# Substitutions in a minibinder against a Bacillaceae endospore appendage protein

The target is the endospore appendages core domain-containing protein from Bacillaceae.

Target sequence: MCGVYSDSGSACCPQAQIVQEEICGNINELLVAETLWEAPAGSYVSATFQVFNSASSAGSIVTAGDVVLTALPGNTVSESVNNPTLFTVTTLAGITGTYCITLYKRVLA

Starting binder: HKKKKKLTKREIAKIIAKAFKDIIEKFKSLEEAEEAFDEFMDEFKENVDLDEEEEEYYEKLFENYKSLIKEFFDLKAGSNN

Folding the sequences together gives this model.
């Protein structure tokens, strides 16, 4: 209850640090539940998964794992989830896209 | 009498993706592929223990893969003028 004593003129407890990591890459065609990222449970506090499907793609990009998304050609879709462990994609022929995963973990000194 | 099996998210994702791949490789028409995928999903739900939250999540995944099946057969039809 560090904030309860703040009337003495100073915060007494440092907050736990949240470290952000970002992983981006390309999404190729002809992938079936291809694992783009995975981690043991408890490794991360939360993540935001983002997928961009090129306007030139012949079809959709489907994700699975902690987030279930469909990105139509020319669209970006995203979703945030707590305690992420798995992110996979499935694509057909003629697909071009990219993904970015923003990960948050708690780091204590 | 069968007991439902509890699977991890990772196992479920791989099983459904493999079924998707097998179906688009095996069947030549959209109607056959959709019917086969629907039958797979019915059997999957019958044999796997899903709570309400898990069921909603994976029903969205089922819908997404069915949409990909439609796209797959549309691409085959469109490539043959």
């Amino acid at each position: 209850m560090c904030g309860v004593y703040s009337d003495s003129g100073s915060a007494c407890c440092p907050q736990a640090q949240i470290v952000q990591e970002e992983i981006c890459g390309n999404i190729n065609e002809l992938l079936v539940a291809e694992t783009l990222w995975e981690a043991p449970a408890g490794s991360y506090v939360s993540a935001t998964f983002q997928v961009f499907n090129s306007a030139s793609s012949a079809g959709s990009i489907v994700t699975a794992g902690d987030v279930v998304l469909t990105a139509l050609p020319g669209n970006t879709v995203s979703e945030s989830v707590n305690n992420p462990t798995l992110f996979t994609v499935t694509t057909l022929a003629g697909i071009t896209g990219t993904y970015c995963i923003t990960l948050y973990k708690r780091v204590l000194a | 009498h069968k007991k439902k099996k509890k699977l991890t998210k990772r196992e479920i994702a791989k099983i459904i993706a493999k079924a998707f791949k097998d179906i688009i490789e095996k069947f030549k028409s959209l109607e056959e592929a959709e019917e086969a995928f629907d039958e797979f999903m019915d059997e999957f739900k019958e044999n796997v223990d899903l709570d309400e939250e898990e069921e909603e999540y994976y029903e969205k995944l089922f819908e997404n893969y069915k949409s990909l099946i439609k796209e797959f057969f549309d691409l085959k039809a469109g490539s043959n003028n």

All structures and effects here are computed rather than measured, so real binding may differ.

## Round 1: S to I at position 67

Binder S67, in helix 3, has no lasting contact with the target. With I there, predicted affinity is higher, and this design becomes the reference. I67 grazes target S60 and T70, so the gain may come from a little extra nonpolar surface, or from I suiting a helix better than S.

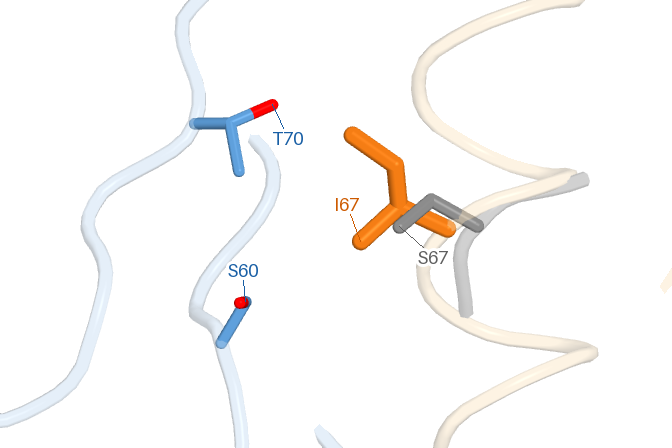
S to I at position 67 beside target S60 and T70, with the old side chain gray, the new one orange and target residues blue. The close-ups each come from a single predicted structure, whose polar contacts are dashed; a bond that most other predictions lack is treated as absent in the text.

## Round 2: R to H at position 10, F to K at 20, I to N at 67

In helix 1, binder R10 forms a salt bridge with target E38 and leans on L86, while F20 covers target T90 and L92. Binder I67 is the light contact just added.

The combination ranks far lower. H10 keeps L86 but loses the bridge, K20 only skims T90, and N67 loses touch. Binder Y65 picks up target V62, which probably cannot offset three weakened sites.

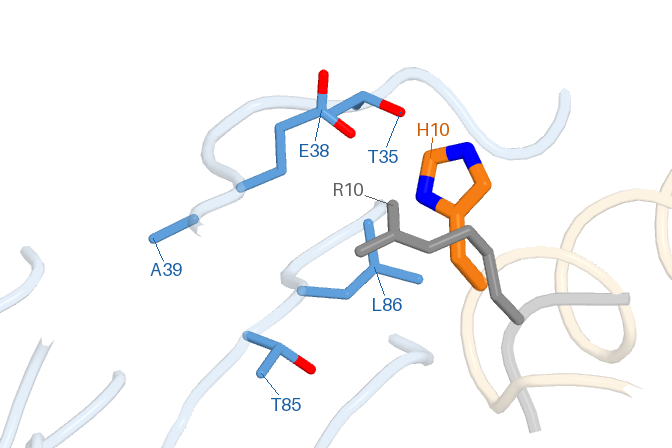
R to H at position 10, with target E38, T85 and L86.

## Round 3: I to F at position 67, L to I at 68

Binder I67 brushes the target, while its neighbor L68 nestles against target S60, V62 and T90. Predicted affinity is lower for the new pair. F67 rests on target T70, and I68 trades T90 for L92. Branching nearer the backbone may fit position 68 less well, though the ring at 67 could also be responsible.

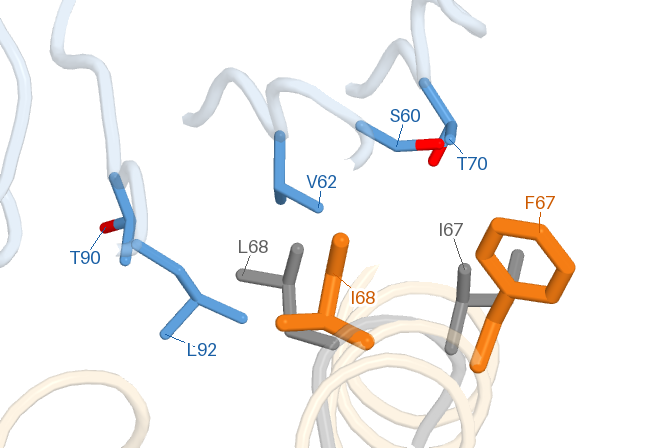
L to I at position 68 and I to F at 67, with target S60, V62, T70, T90 and L92.

## Round 4: F to Y at position 20, F to I at 44

Binder F20 lies on target T90 and L92, whereas F44, in helix 2, makes no regular target contact. The result is computed to be favorable, and both substitutions enter the reference. Y20 retains only T90 and I44 stays out of contact, so the contacts do not explain the gain.

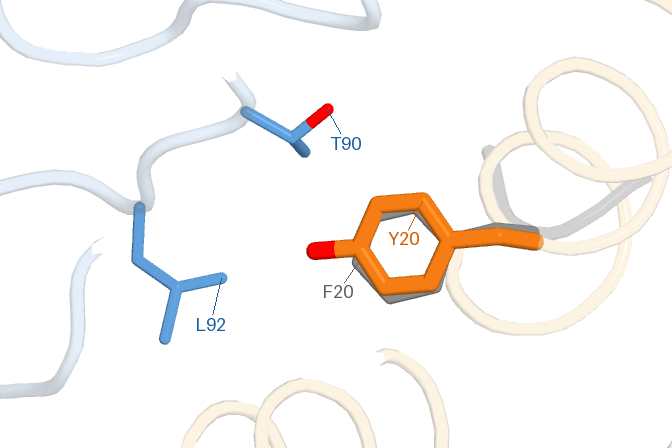
F to Y at position 20, with target T90 and L92.

## Round 5: R to L at position 10, Y to K at 20

Binder R10 pairs with target E38 and touches L86, and Y20 sits on target T90. This variant ranks lower. L10 holds L86 but has no charge for E38, and K20 only brushes T90 and L92. Binder A17 and Y65 gain contact with target A33 and V62, respectively. As in round 2, the bridge and the ring go together, so either loss could be the cause.

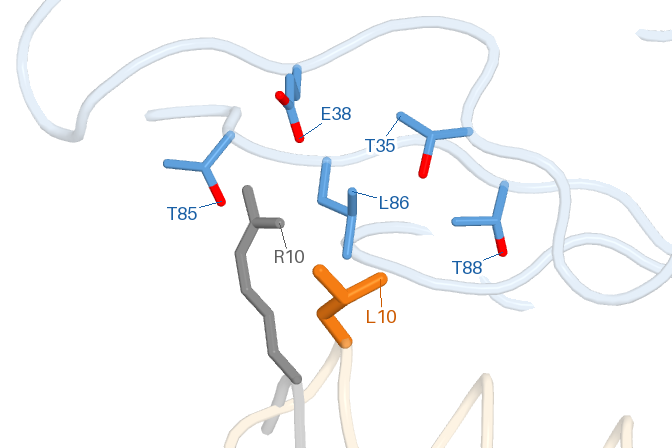
R to L at position 10, with target E38, T85 and L86.

## Round 6: L to N at position 61, E to A at 71

In helix 3, binder L61 rests against target A64 and V68. Binder E71 lies along target G59 and S60, hydrogen bonding to the backbone and side chain of S60.

By the model, this design is far less likely to bind, and it cannot be placed reliably. Plausibly, polar N suits the hydrophobic patch poorly, and A has no side-chain oxygen for S60.

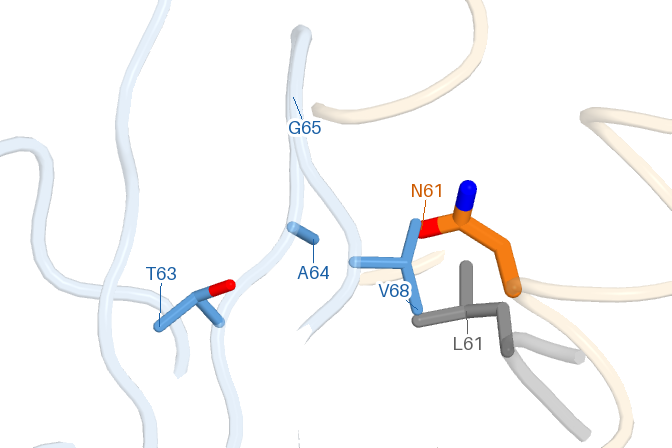
L to N at position 61, with target A64, G65 and V68.

## Round 7: T to S at position 8, L to M at 50, Y to R at 57

Binder T8 and L50 are loop residues without stable target contacts. Y57, in helix 3, touches target G65 and V68 and hydrogen bonds to the G65 backbone.

The set is predicted to be advantageous, and all three join the reference. S8 and M50 remain out of contact, and R57 keeps only V68. However, binder K9 in helix 1 gains a salt bridge with target D66 and a hydrogen bond to T85. R57 may let K9 settle better, although the loop substitutions could contribute.

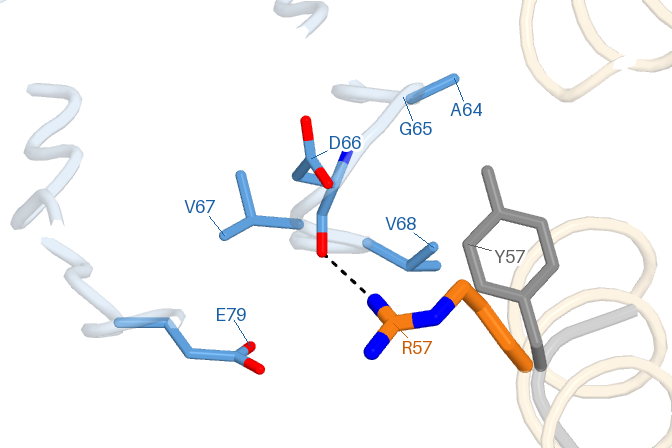
Y to R at position 57, with target G65, D66 and V68.

## Round 8: E to L at position 71

Binder E71 supplies hydrogen bonds to target S60. Replacing it alone is predicted to be severely damaging, and no dependable binding arrangement emerges. L cannot accept hydrogen bonds through its side chain, which suggests this site needs polar chemistry more than bulk.

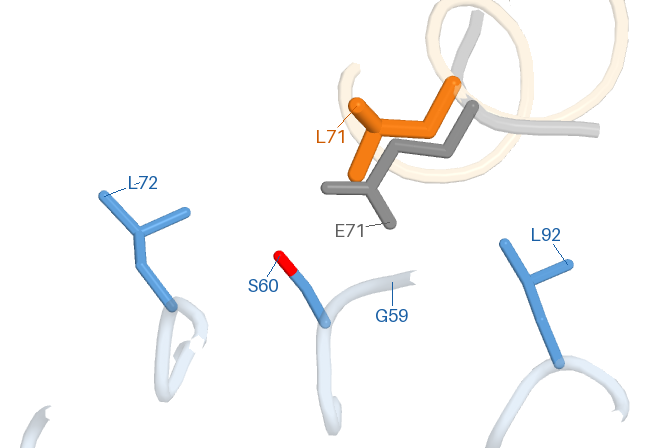
E to L at position 71, with target G59, S60 and L92.

## Round 9: K to L at position 9, N to K at 64

Binder K9 engages target G65, D66 and T85. Binder N64, in helix 3, touches target V62 and hydrogen bonds to T70. Predicted affinity is much lower, with the binder's position left uncertain. L9 cannot form a salt bridge, and K64 may be too long to stand in for N, but their effects cannot be separated.

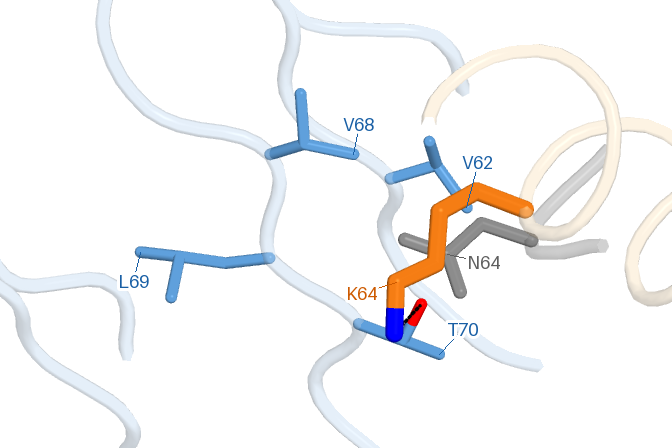
N to K at position 64, with target V62, V68 and T70.

## Round 10: K to Y at position 14, E to D at 71

Binder K14, in helix 1, has no consistent target partner, while E71 grips target S60. The pair is predicted to be tolerated, ranking about level, and the reference stays. D71 preserves the S60 hydrogen bonds and touches target G59 and L92. Binder Y14 grazes target A33, and binder L75 gains target A93. The carboxylate seems to matter more than its reach.

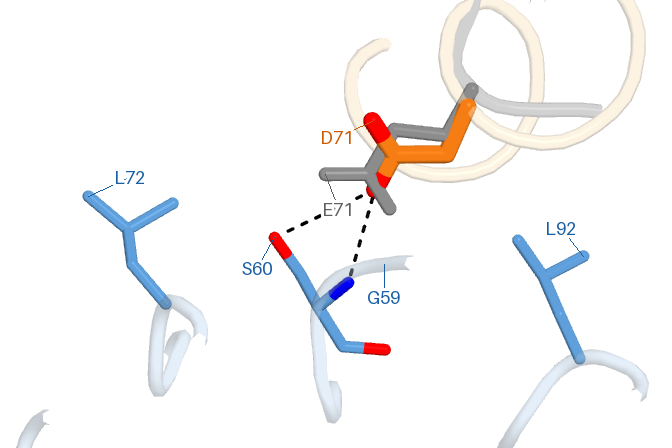
E to D at position 71, with target G59, S60 and L92.

## Round 11: Y to E at position 20, R to Q at 57

Binder Y20 and R57 rest on target T90 and V68, respectively. The change is computed to be strongly unfavorable. E20 merely skims T90 and L92, Q57 hardly reaches V68, and binder K9 loses its bond to target T85. Both new side chains probably offer too little nonpolar surface.

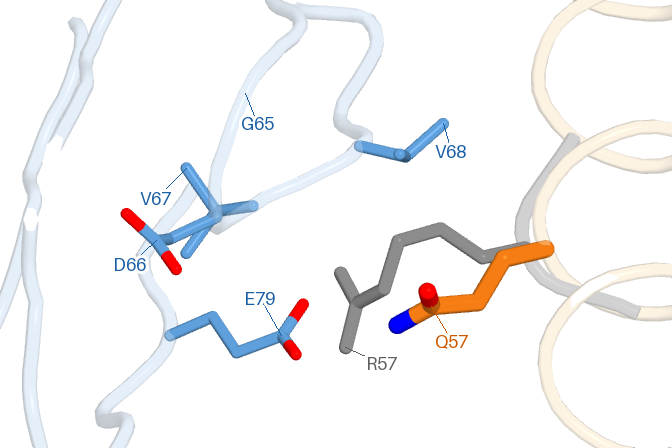
R to Q at position 57, with target G65, D66 and V68.

## Round 12: K to Y at position 9

Binder K9 links target D66 and T85 while lying against G65. This single substitution ranks far lower. Y9 touches G65 and bonds to its backbone, but gives up D66 and T85. Binder R57 and Y65 also slip off target V68 and V62. A neutral ring apparently cannot replace a flexible, positive side chain beside D66.

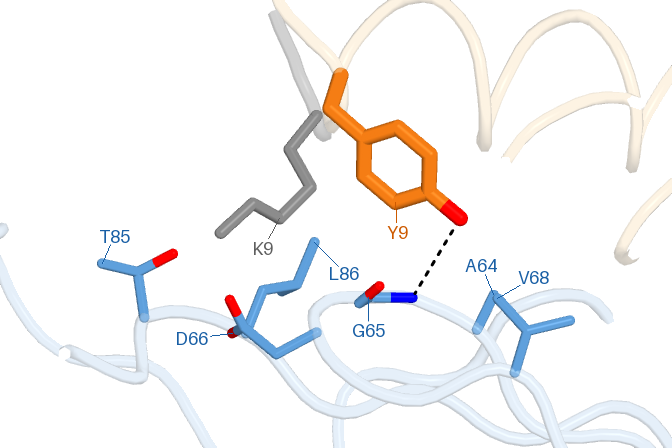
K to Y at position 9, with target G65, D66 and T85.

## Round 13: A to F at position 17, R to L at 57

Binder A17, in helix 1, meets target A33, and R57 meets target V68. Predicted affinity drops sharply. F17 contacts target T90 instead, while L57 keeps V68. Binder K9 loses its packing with target D66 and its bond to T85, and binder Y65 leaves target V62. The large ring may shift the binder, though losing R57 could also unsettle K9.

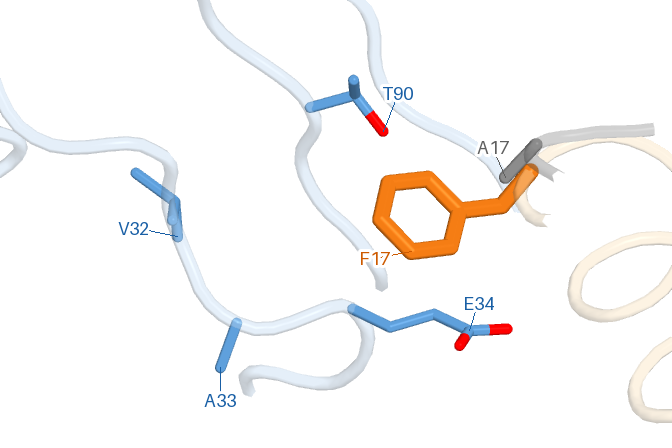
A to F at position 17, with target V32, A33 and T90.

## Round 14: Y to V at position 20

Binder Y20 lies over target T90. With V, the design is less likely to bind, by the model. V20 falls out of contact, and binder L68 loses target L92. V is probably too short, so hydrophobicity alone seems insufficient here.

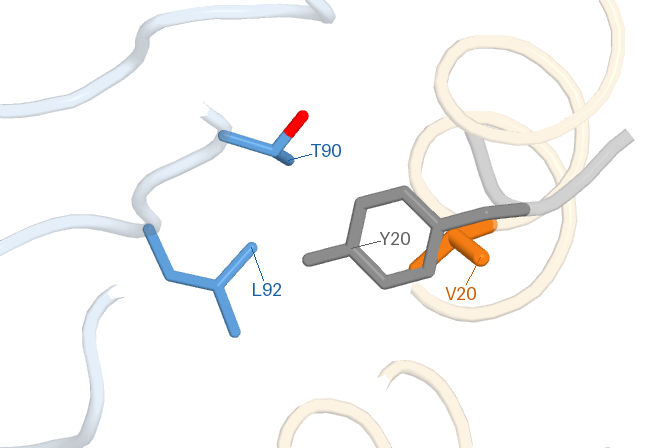
Y to V at position 20, with target T90 and L92.

## Round 15: I to V at position 23, R to Y at 57, Y to F at 65

Binder I23, in helix 1, has no persistent target contact, and R57 touches target V68. Binder Y65, in helix 3, covers target V62 and T90 and hydrogen bonds to T90.

Together these are computed to be unfavorable. V23 stays out of contact, and F65 keeps the packing without the hydrogen bond. Y57 regains target G65 while binder K9 loses D66 and T85, mirroring round 7. That supports a link between positions 57 and 9, though the missing hydroxyl at 65 may matter too.

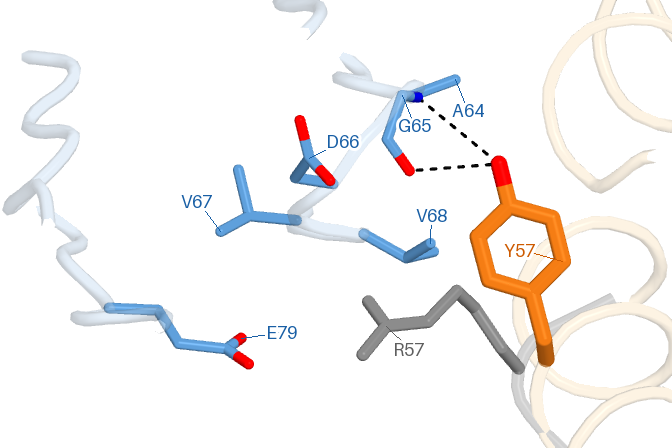
R to Y at position 57, with target G65, D66 and V68.

## Round 16: K to Q at position 9, L to E at 61, E to R at 71

Binder K9 pairs with target D66, L61 covers target A64 and V68, and E71 bonds to target S60. The trio ranks far lower, and the model finds no convincing placement. Any of them could be responsible: Q lacks the positive charge, E brings charge to a nonpolar patch, and R replaces a hydrogen bond acceptor with a donor.

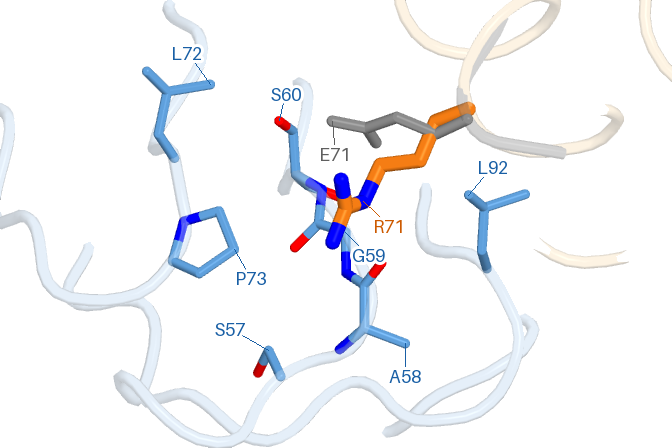
E to R at position 71, laid onto the earlier design's pose, with target G59, S60 and L92.

## Round 17: L to F at position 68

Binder L68 fits among target S60, V62, T90 and L92. F is predicted to be highly damaging. It keeps those partners and adds target T91, but binder Y20 loses target T90 and binder E71 loses target G59. The ring probably overfills the site and pushes its neighbors away.

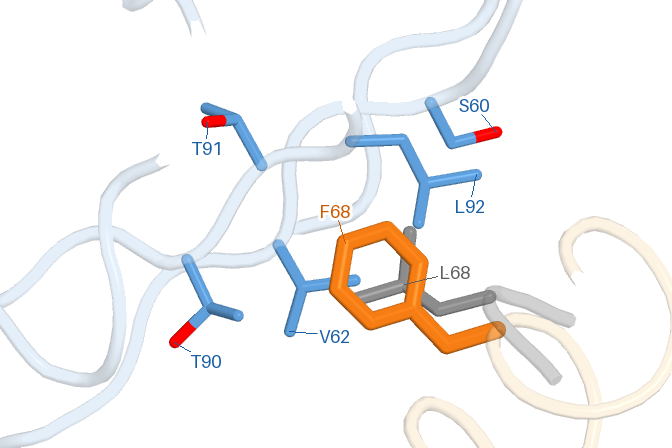
L to F at position 68, with target S60, V62, T90, T91 and L92.

## What this target wants from a binder

The best design is the round 7 reference, carrying binder S8, Y20, I44, M50, R57 and I67. It ranks far higher than the start, with a confidently predicted interface.

Final binder: HKKKKKLSKREIAKIIAKAYKDIIEKFKSLEEAEEAFDEFMDEIKENVDMDEEEEERYEKLFENYKILIKEFFDLKAGSNN

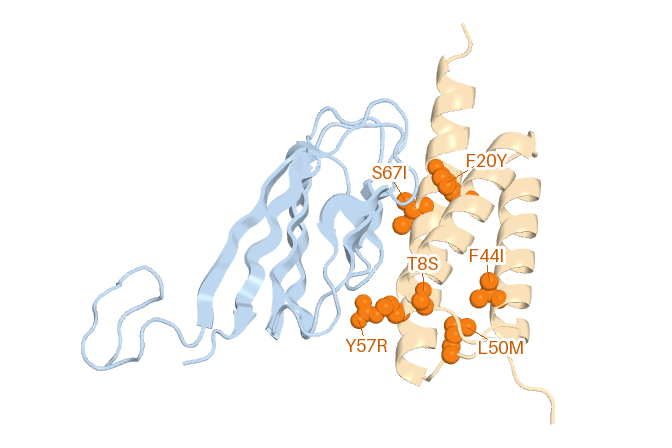
The final complex, with the target pale blue, the binder pale orange and side chains that differ from the start as orange spheres.

Single substitutions give the clearest guidance. The predictions favor K at binder position 9 for target D66 and T85, and a carboxylate, E or apparently D, at 71 for target S60. They also favor L at 68 against target V62 and L92, an aromatic ring at 20 over target T90, and I over S at 67.

Combined substitutions suggest, less firmly, keeping binder R10 for target E38, a small A17 against target A33, and R57 and L61 around target V68. Binder N64 and Y65 likewise seem worth keeping for their hydrogen bonds to target T70 and T90.

The predictions argue against removing the charges at binder positions 9 and 71, putting short or charged side chains at 20, and adding bulk at 68, where an extra contact can come at its neighbors' expense.